User: What surface does this antibody Fv cover on its target, the Toprim domain of ribonuclease M5 from Mesoplasma florum?

Target: NEIIIVEGKSDSQKLKKIYGENLITFETNGLGIDDKKLNSIKELSKKNKIIIFTDPDGPGKKIRETIIEFLDVDVFNAFVS

Starting binder: VH: EVQLVESGGGLVQPGGSLRLSCAASGFPFSGFMRHWVRQAPGKGLEWVGWILPRSQKTDYADSVKGRFTISADTSKNTAYLQMNSLRAEDTAVYYCARDILKFDYWGQGTLVTVSS VL: DIQMTQSPSSLSASVGDRVTITCRASQDIGKYLAWYQQKPGKAPKLLIYSEDTLASGVPSRFSGSGSGTDFTLTISSLQPEDFATYYCQQLFTTYSTFGQGTKVEIK

In silico complex, binder last:
Amino acid sequence: NEIIIVEGKSDSQKLKKIYGENLITFETNGLGIDDKKLNSIKELSKKNKIIIFTDPDGPGKKIRETIIEFLDVDVFNAFVS
Amino acid sequence: EVQLVESGGGLVQPGGSLRLSCAASGFPFSGFMRHWVRQAPGKGLEWVGWILPRSQKTDYADSVKGRFTISADTSKNTAYLQMNSLRAEDTAVYYCARDILKFDYWGQGTLVTVSS
Amino acid sequence: DIQMTQSPSSLSASVGDRVTITCRASQDIGKYLAWYQQKPGKAPKLLIYSEDTLASGVPSRFSGSGSGTDFTLTISSLQPEDFATYYCQQLFTTYSTFGQGTKVEIK
């Protein structure tokens, strides 16, 4: 399965409106990201493909790089230009 | 428990070199950006640079660019600050901190004194 | 580069006082602001992140508020262990910038 990592609830809702309510998302809660959420993403990455979908701003880039550094597997990046 | 421990500080002459270490434990070493922050005696906090330990990407403050190099050895769970061409104004306590959109853990610091 | 300006540089207060420290960013940094407490000879300790969220284990007498460029740290009833230097920090960029610090001293 594929899991889309987003920053928050509004991102999840927007993506589900576009791609369907069955889309599986994981919300980092942006600034509230912590060890627990990163460990959860790592556990999910063992059985799922991970797609990181964040804003192209400074904090979004930082979240994306943090997740990539934390995960020891290939991830797909979805870019919003 | 998350710990960061700096070491390698000491007295060094201007123009000299020194290597600081930041040993990490209690968390996945590679999963968090590491920063070096320094504090001159009686002064405030000054950001020095960061590293992403897995990719080895780095960035530096202008005041240290070209003189300081940050590296990491993931097999030893340790980040390093190589300081070259040291100046008196580099005298400070050097801290390492981990960053997850907040500097939630800091080491105790290690003192570097640059004087003749 | 983003400049962070704290006010005041120092203040004197008594146990039980309400203390307010301000921090101004040279540009809009959203909610990407943290506050730290530092006691002499010790490393800084995270108090507040994301502008107004208390770090784990921080007493509820500490609070943060503000928006965009103007931020405030408040200690509602100062305790003896709160005499320290406080720093604000922007985390809007991958580099980081600290305010110059505010020393809170016993009156």
């Amino acid at each position: 399965n594929e899991i889309i990592i987003v920053e928050g609830k509004s991102d999840s809702q927007k993506l589900k409106k576009i791609y369907g309510e069955n889309l599986i998302t994981f919300e980092t809660n942006g600034l509230g990201i912590d060890d627990k959420k990163l460990n959860s993403i790592k556990e999910l990455s063992k059985k799922n493909k991970i797609i990181i979908f964040t804003d192209p701003d400074g904090p979004g880039k930082k979240i994306r790089e943090t997740i990539i550094e934390f995960l020891d597997v290939d991830v797909f990046n979805a870019f919003v230009s | 428990e998350v710990q960061l421990v700096e070491s390698g500080g000491g007295l060094v002459q201007p123009g000299g070199s020194l290597r600081l270490s930041c040993a990490a434990s209690g968390f996945p070493f590679s999963g968090f950006m590491r920063h070096w922050v320094r504090q001159a005696p009686g002064k405030g906090l000054e950001w020095v640079g960061w590293i992403l330990p897995r990719s080895q990407k780095t960035d530096y403050a202008d005041s240290v660019k070209g003189r300081f190099t940050i590296s990491a050895d993931t097999s030893k769970n340790t980040a390093y600050l190589q300081m070259n061409s040291l100046r008196a104004e580099d005298t400070a306590v050097y801290y390492c901190a981990r960053d997850i959109l907040k500097f939630d853990y800091w080491g105790q610091g290690t003192l570097v004194t640059v004087s003749s | 580069d983003i400049q962070m300006t704290q006010s005041p540089s120092s203040l004197s207060a008594s146990v039980g006082d309400r203390v307010t420290i301000t921090c101004r960013a040279s540009q809009d940094i959203g909610k990407y602001l943290a506050w730290y407490q530092q006691k002499p000879g010790k490393a800084p300790k995270l108090l507040i992140y994301s502008e107004d969220t208390l770090a784990s284990g921080v007493p509820s007498r500490f609070s943060g508020s503000g928006s965009g460029t103007d931020f405030t740290l408040t200690i509602s009833s100062l305790q003896p262990e709160d005499f320290a230097t406080y720093y604000c920090q922007q985390l809007f960029t991958t580099y980081s910038t600290f305010g110059q610090g505010t020393k809170v001293e016993i009156k």

Model: It covers helices and adjoining loops that mix charged and hydrophobic side chains. Every structure and binding effect here is a computed prediction, and none is measured. Numbering is sequential along each chain. Binder residues are labelled heavy or light, and unlabelled residues belong to the target. Each variant is built on, and compared with, the parent sequence, meaning the best design so far.

User: Would the light S50Y variant lose grip on the target?

Model: No, its predicted grip stays about the same, so the parent sequence stands. In CDR-L2, light Ser50 rests against Leu31, whereas tyrosine lies against Asn29 and Gly30, apparently an even trade.

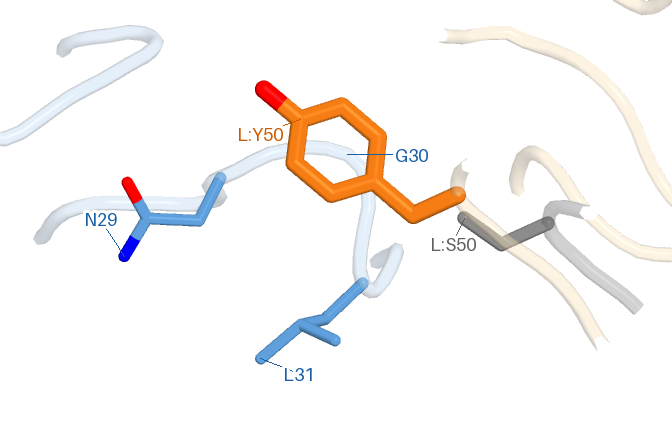
Light S50Y, with the old side chain in gray, the new one in orange, and target Asn29, Gly30 and Leu31 in blue. In every panel, a dashed line is a polar contact in that particular model; the discussion ignores those that don't recur across predictions.

User: Does heavy M33R favour or disfavour binding?

Model: It favours predicted binding and is carried forward. Heavy Met33 in CDR-H1 only grazes Lys62, while arginine forms a salt bridge with Glu65, the likely source of the gain. Light Leu91 also picks up a backbone hydrogen bond to Lys62.

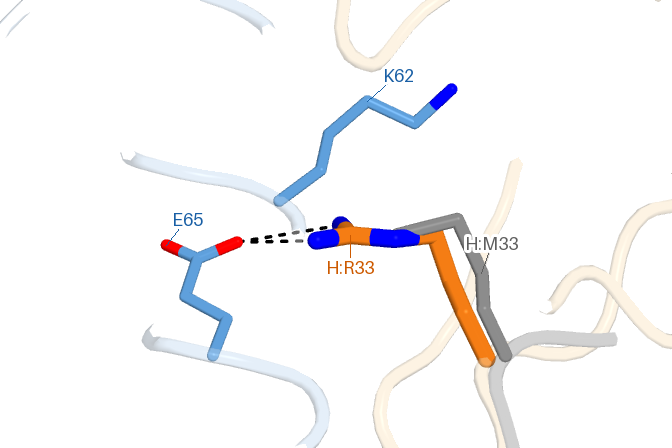
Heavy M33R with target Lys62 and Glu65.

User: Is heavy I100F + light F92V predicted to improve on the parent sequence?

Model: No, it is a step backward and is dropped. In CDR-H3, phenylalanine keeps the contacts of heavy Ile100 with Ile33, Asp34 and Leu38 and adds Asp35. In CDR-L3, light Val92 still meets Pro59. Heavy Asp99 loses its salt bridge to Lys62, but neither substitution can be blamed individually.

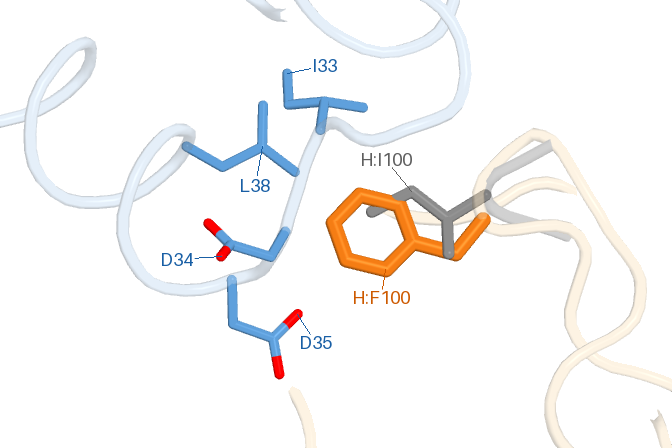
Heavy I100F with target Ile33, Asp34, Asp35 and Leu38.

User: Say whether light T93S raises binding.

Model: It doesn't; predicted binding is flat, and threonine stays. Either residue at this CDR-L3 position hydrogen-bonds to Lys62 through its backbone, so the methyl group probably matters little. The salt bridge from heavy Asp99 disappears here too, at no evident cost.

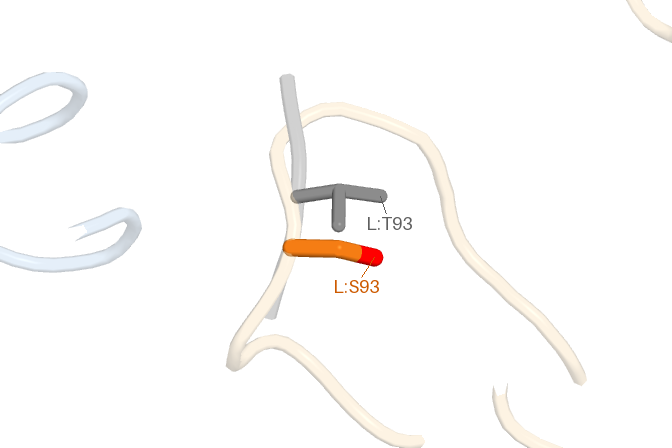
Light T93S, with no target residue near enough to be drawn.

User: After heavy S55D, how well does this binder bind?

Model: It is predicted to bind far less well, so the variant is set aside. Heavy Ser55 in CDR-H2 hydrogen-bonds to Glu69 through both backbone and side chain. With aspartate, the binder cannot be placed reliably, plausibly because two negative charges would face each other.

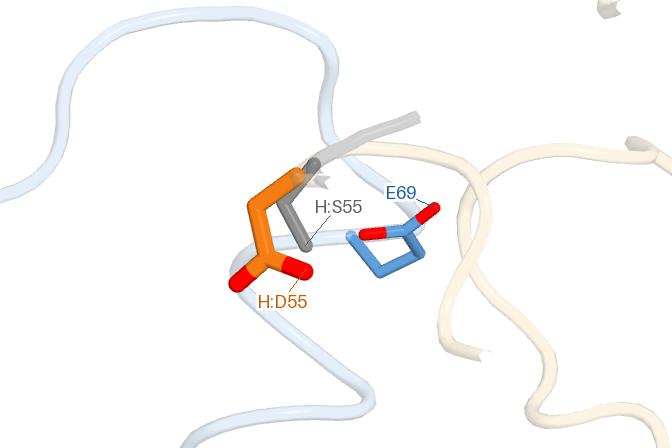
Heavy S55D laid onto the parent's pose, with target Glu69.

User: Is heavy S55Q + heavy D99E neutral as far as binding goes?

Model: No, it is predicted to be beneficial, and both substitutions are kept. Glutamine preserves the bonds to Glu69, adds one to the backbone of Glu65 and leans on Ile68. In CDR-H3, heavy Glu99 keeps the salt bridge to Lys62 and also packs against it. Longer reach may help at either position.

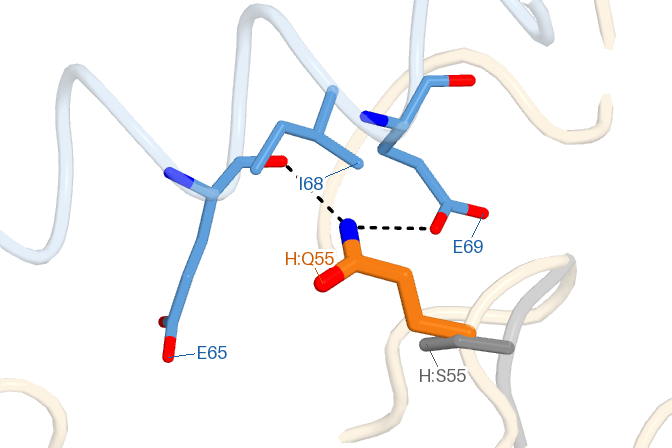
Heavy S55Q with target Glu65, Ile68 and Glu69.

User: If the heavy R33D variant were made, would it lose grip?

Model: Yes, its predicted grip loosens greatly, so arginine stays. Heavy Arg33 pairs with Glu65, whereas the aspartate variant finds no dependable position on the target. Reversing the charge probably turns attraction into repulsion.

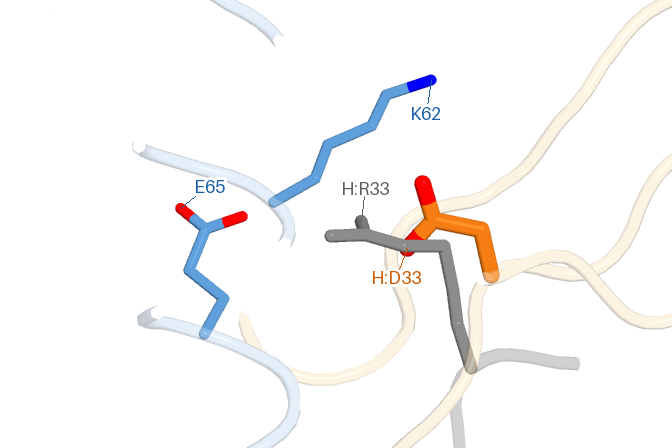
Heavy R33D with target Lys62 and Glu65.

User: Comment on whether heavy G31R + light F92Y favours or disfavours binding.

Model: It favours binding in the prediction and becomes the parent sequence. Heavy Gly31 in CDR-H1 hardly reaches the target. Arginine lies against Phe70, hydrogen-bonds to its backbone and forms a salt bridge with Asp72, despite the positive Lys42 nearby. Light Tyr92 meets Pro59 just as phenylalanine does. The new contacts point to the arginine, though this pair does not separate the two effects.

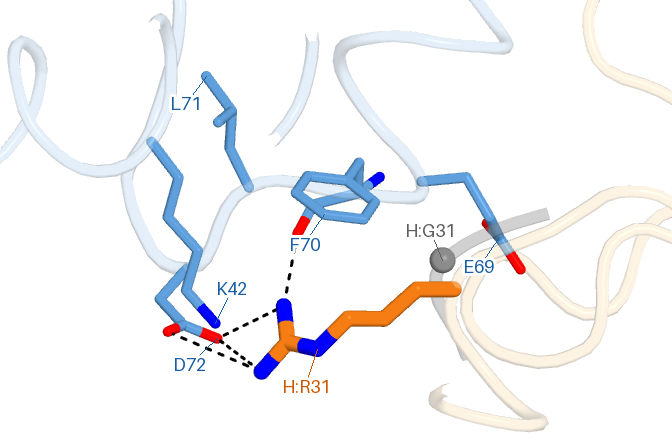
Heavy G31R with target Lys42, Phe70 and Asp72.

User: Is heavy L52I expected to be an improvement?

Model: No, it is a large predicted step backward, and leucine is retained. Heavy Leu52 in CDR-H2 sits against Glu65 and Glu69, while isoleucine merely brushes Glu69. Nearby, heavy Arg54 loses hydrogen bonds to Glu69 and Leu71, though it gains a salt bridge to Glu69, and heavy Gln55 loses its bond to Glu65. Branching closer to the backbone may disturb how the loop sits.

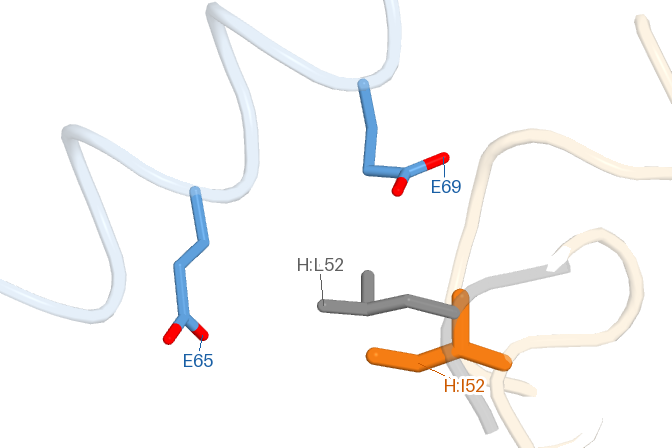
Heavy L52I with target Glu65 and Glu69.

User: Say whether heavy P53F + heavy K57R raises binding.

Model: It doesn't; computed binding is level, and neither CDR-H2 substitution is kept. Heavy Pro53 scarcely meets Glu69, whereas phenylalanine, which has the backbone NH that proline lacks, hydrogen-bonds to it. Heavy Arg57 keeps lysine's salt bridge to Glu65 but approaches the positive Lys61, and heavy Glu99 loses its bridge to Lys62. Gains and losses may cancel.

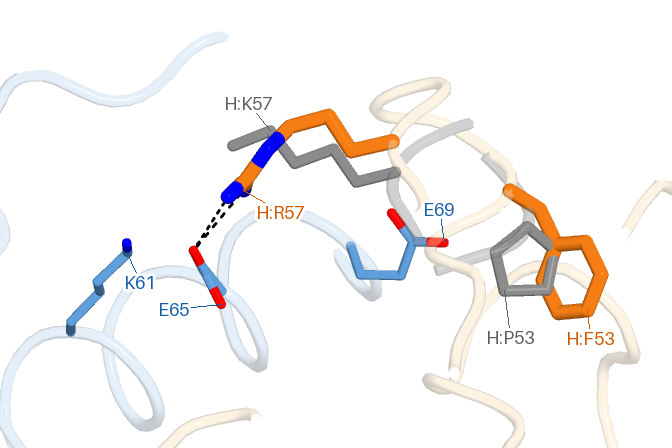
Heavy P53F + heavy K57R with target Lys61, Glu65 and Glu69.

User: How well does the binder bind after light L91V?

Model: About as well as before, by prediction, so the parent sequence is unchanged. Valine in this CDR-L3 position keeps leucine's backbone hydrogen bond to Lys62 and adds contact with Leu31, apparently too little to matter.

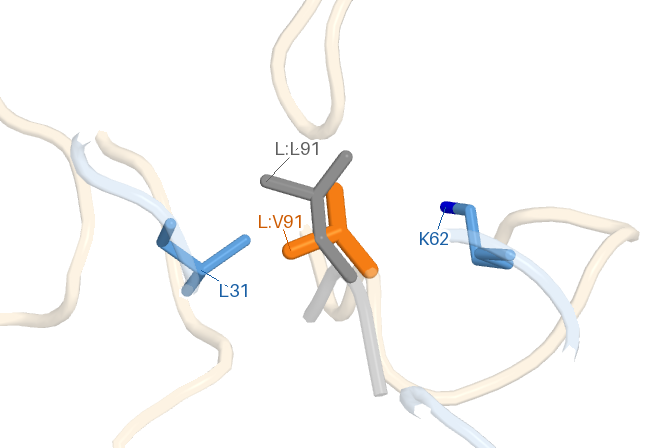
Light L91V with target Leu31 and Lys62.

User: Is heavy L101F a neutral change?

Model: Yes, it is predicted to be neutral and is not adopted. Heavy Leu101 in CDR-H3 touches Ile33 and Lys62. Phenylalanine reaches Ile63 as well, but the extra bulk seems to earn nothing.

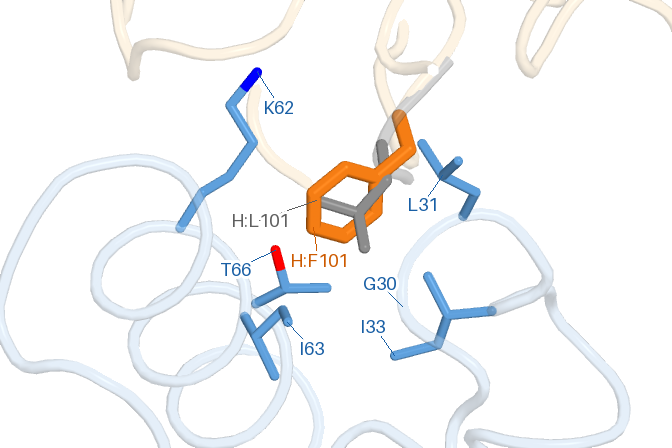
Heavy L101F with target Ile33, Lys62 and Ile63.

User: Would the heavy R31A variant lose grip on the target?

Model: Yes, its modelled grip loosens, so arginine remains. Alanine still touches Phe70 but gives up the hydrogen bond to its backbone and the salt bridge to Asp72. This single substitution suggests that the polar contacts of heavy Arg31 outweigh its closeness to Lys42.

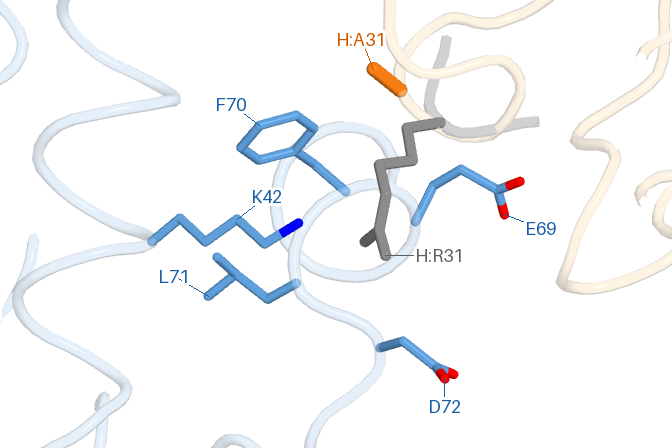
Heavy R31A with target Lys42, Phe70 and Asp72.

User: Does heavy R31A + heavy T58S favour or disfavour binding?

Model: It strongly disfavours predicted binding and is discarded. Alanine again keeps only the packing against Phe70. At heavy position 58 in CDR-H2, neither threonine nor serine touches the target consistently, so the contacts do not explain why the pair fares worse than heavy R31A alone.

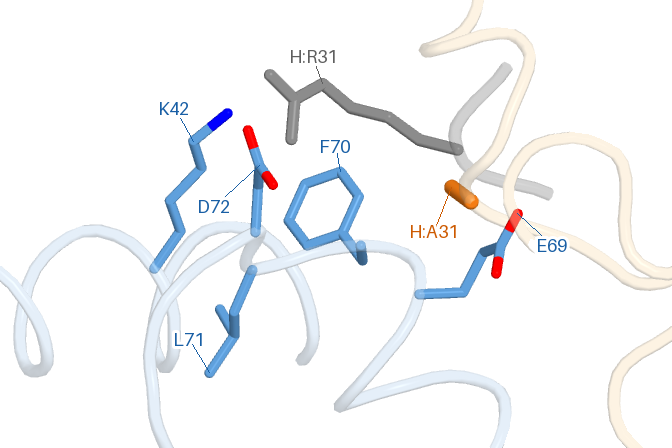
Heavy R31A in the paired variant, with target Lys42, Phe70 and Asp72.

User: Is heavy R54M + light Y32K predicted to improve on the parent sequence?

Model: No, it is a long step backward, and neither substitution is kept. Methionine in CDR-H2 retains packing and a backbone hydrogen bond with Glu69, but loses the bonds from heavy Arg54 to the backbones of Glu69 and Leu71 and its salt bridge to Asp72. In CDR-L1, light Tyr32 covers Gly30, Leu31 and Pro59, while lysine meets only Pro59. Either loss could be responsible.

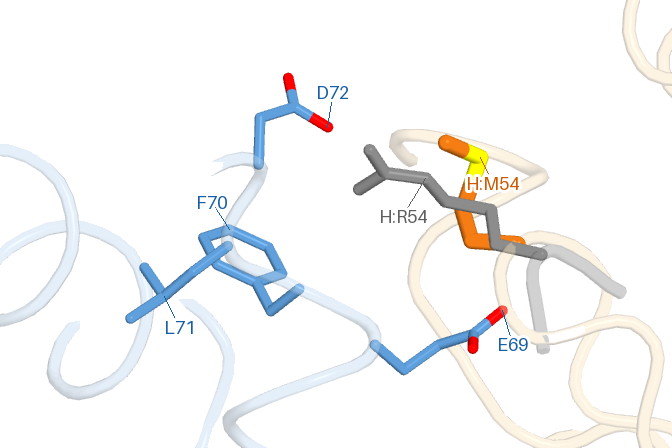
Heavy R54M with target Glu69, Leu71 and Asp72.

User: Say whether heavy L52A + light Y32R raises binding.

Model: It doesn't; it sharply lowers predicted binding, and the parent sequence stands. No trustworthy arrangement of the complex emerges. Alanine presumably cannot fill the place of heavy Leu52 against Glu65 and Glu69, and arginine may suit Gly30, Leu31 and Pro59 less than the tyrosine ring does, but their separate effects are unknown.

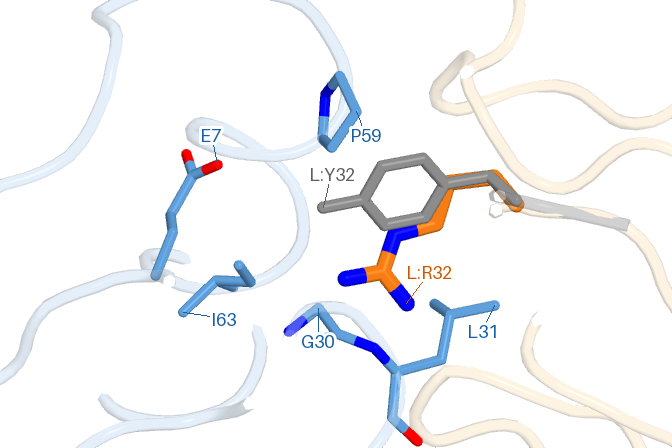
Light Y32R laid onto the parent's pose, with target Glu7, Gly30, Leu31 and Pro59.

User: After heavy L101G, how well does this binder bind?

Model: Better than before, according to the prediction, and glycine is carried forward. It largely gives up leucine's packing against Ile33 and Lys62, and light Ser50 leaves Leu31. However, heavy Lys102 gains a hydrogen bond to the backbone of Leu31, light Tyr32 gains one to Glu7, and light Leu91 settles against Leu31. The freed space or added flexibility may let these neighbours fit more closely.

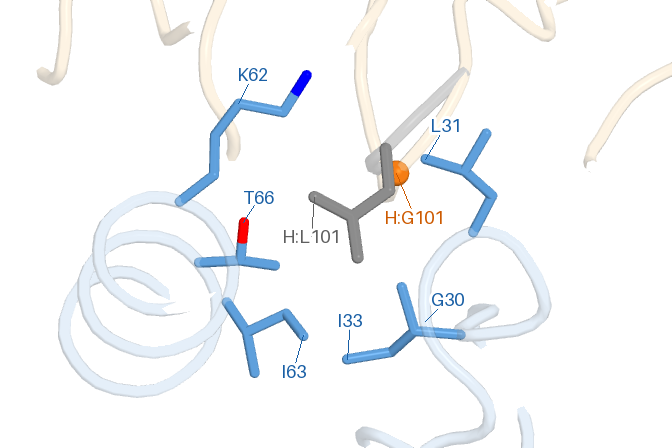
Heavy L101G with target Leu31, Ile33 and Lys62.

User: Which design is best overall, and what does this target want from a binder?

Model: The best combines heavy G31R + M33R + S55Q + D99E + L101G with light F92Y. It is predicted to bind far better than the starting design, with a confidently modelled interface.

Final binder: VH: EVQLVESGGGLVQPGGSLRLSCAASGFPFSRFRRHWVRQAPGKGLEWVGWILPRQQKTDYADSVKGRFTISADTSKNTAYLQMNSLRAEDTAVYYCAREIGKFDYWGQGTLVTVSS VL: DIQMTQSPSSLSASVGDRVTITCRASQDIGKYLAWYQQKPGKAPKLLIYSEDTLASGVPSRFSGSGSGTDFTLTISSLQPEDFATYYCQQLYTTYSTFGQGTKVEIK

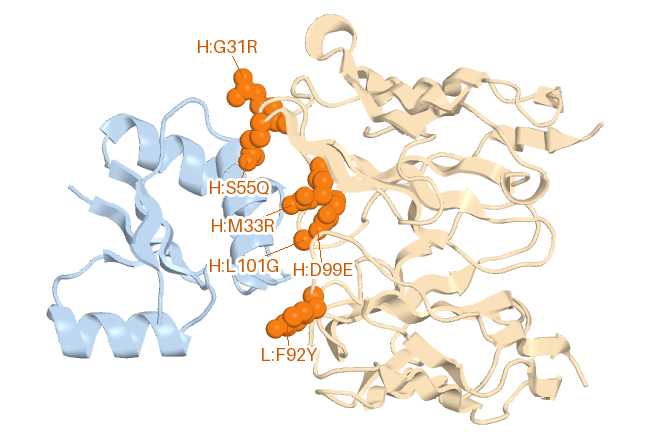
The whole final complex, with the target in pale blue, the binder in pale orange and side chains that differ from the start as orange spheres.

The predictions favour positive and neutral polar side chains facing the target's acidic stretch of Glu65, Glu69 and Asp72. Heavy Arg33 and heavy Lys57 pair with Glu65, heavy Arg31 reaches Phe70 and Asp72, and heavy Arg54 and heavy Gln55 hydrogen-bond around Glu69. Among them, heavy Leu52 appears to need its particular shape.

In CDR-H3, the favoured design pairs heavy Arg98 with Asp35 and heavy Glu99 with Lys62, although the latter bridge seems dispensable. Heavy Ile100 supplies aliphatic packing, while glycine does better than leucine or phenylalanine at heavy position 101. Light Tyr32 lays a ring over Leu31 and Pro59, light Tyr92 also meets Pro59, and the CDR-L3 backbone holds Lys62 while tolerating conservative substitutions at light positions 91 and 93.

The predictions argue against aspartate at heavy positions 33 and 55, isoleucine at heavy 52 and alanine at heavy 31. Replacing heavy Arg54, heavy Ile100 or light Tyr32, or removing the ring at light 92, also looks risky, though that evidence comes only from paired substitutions.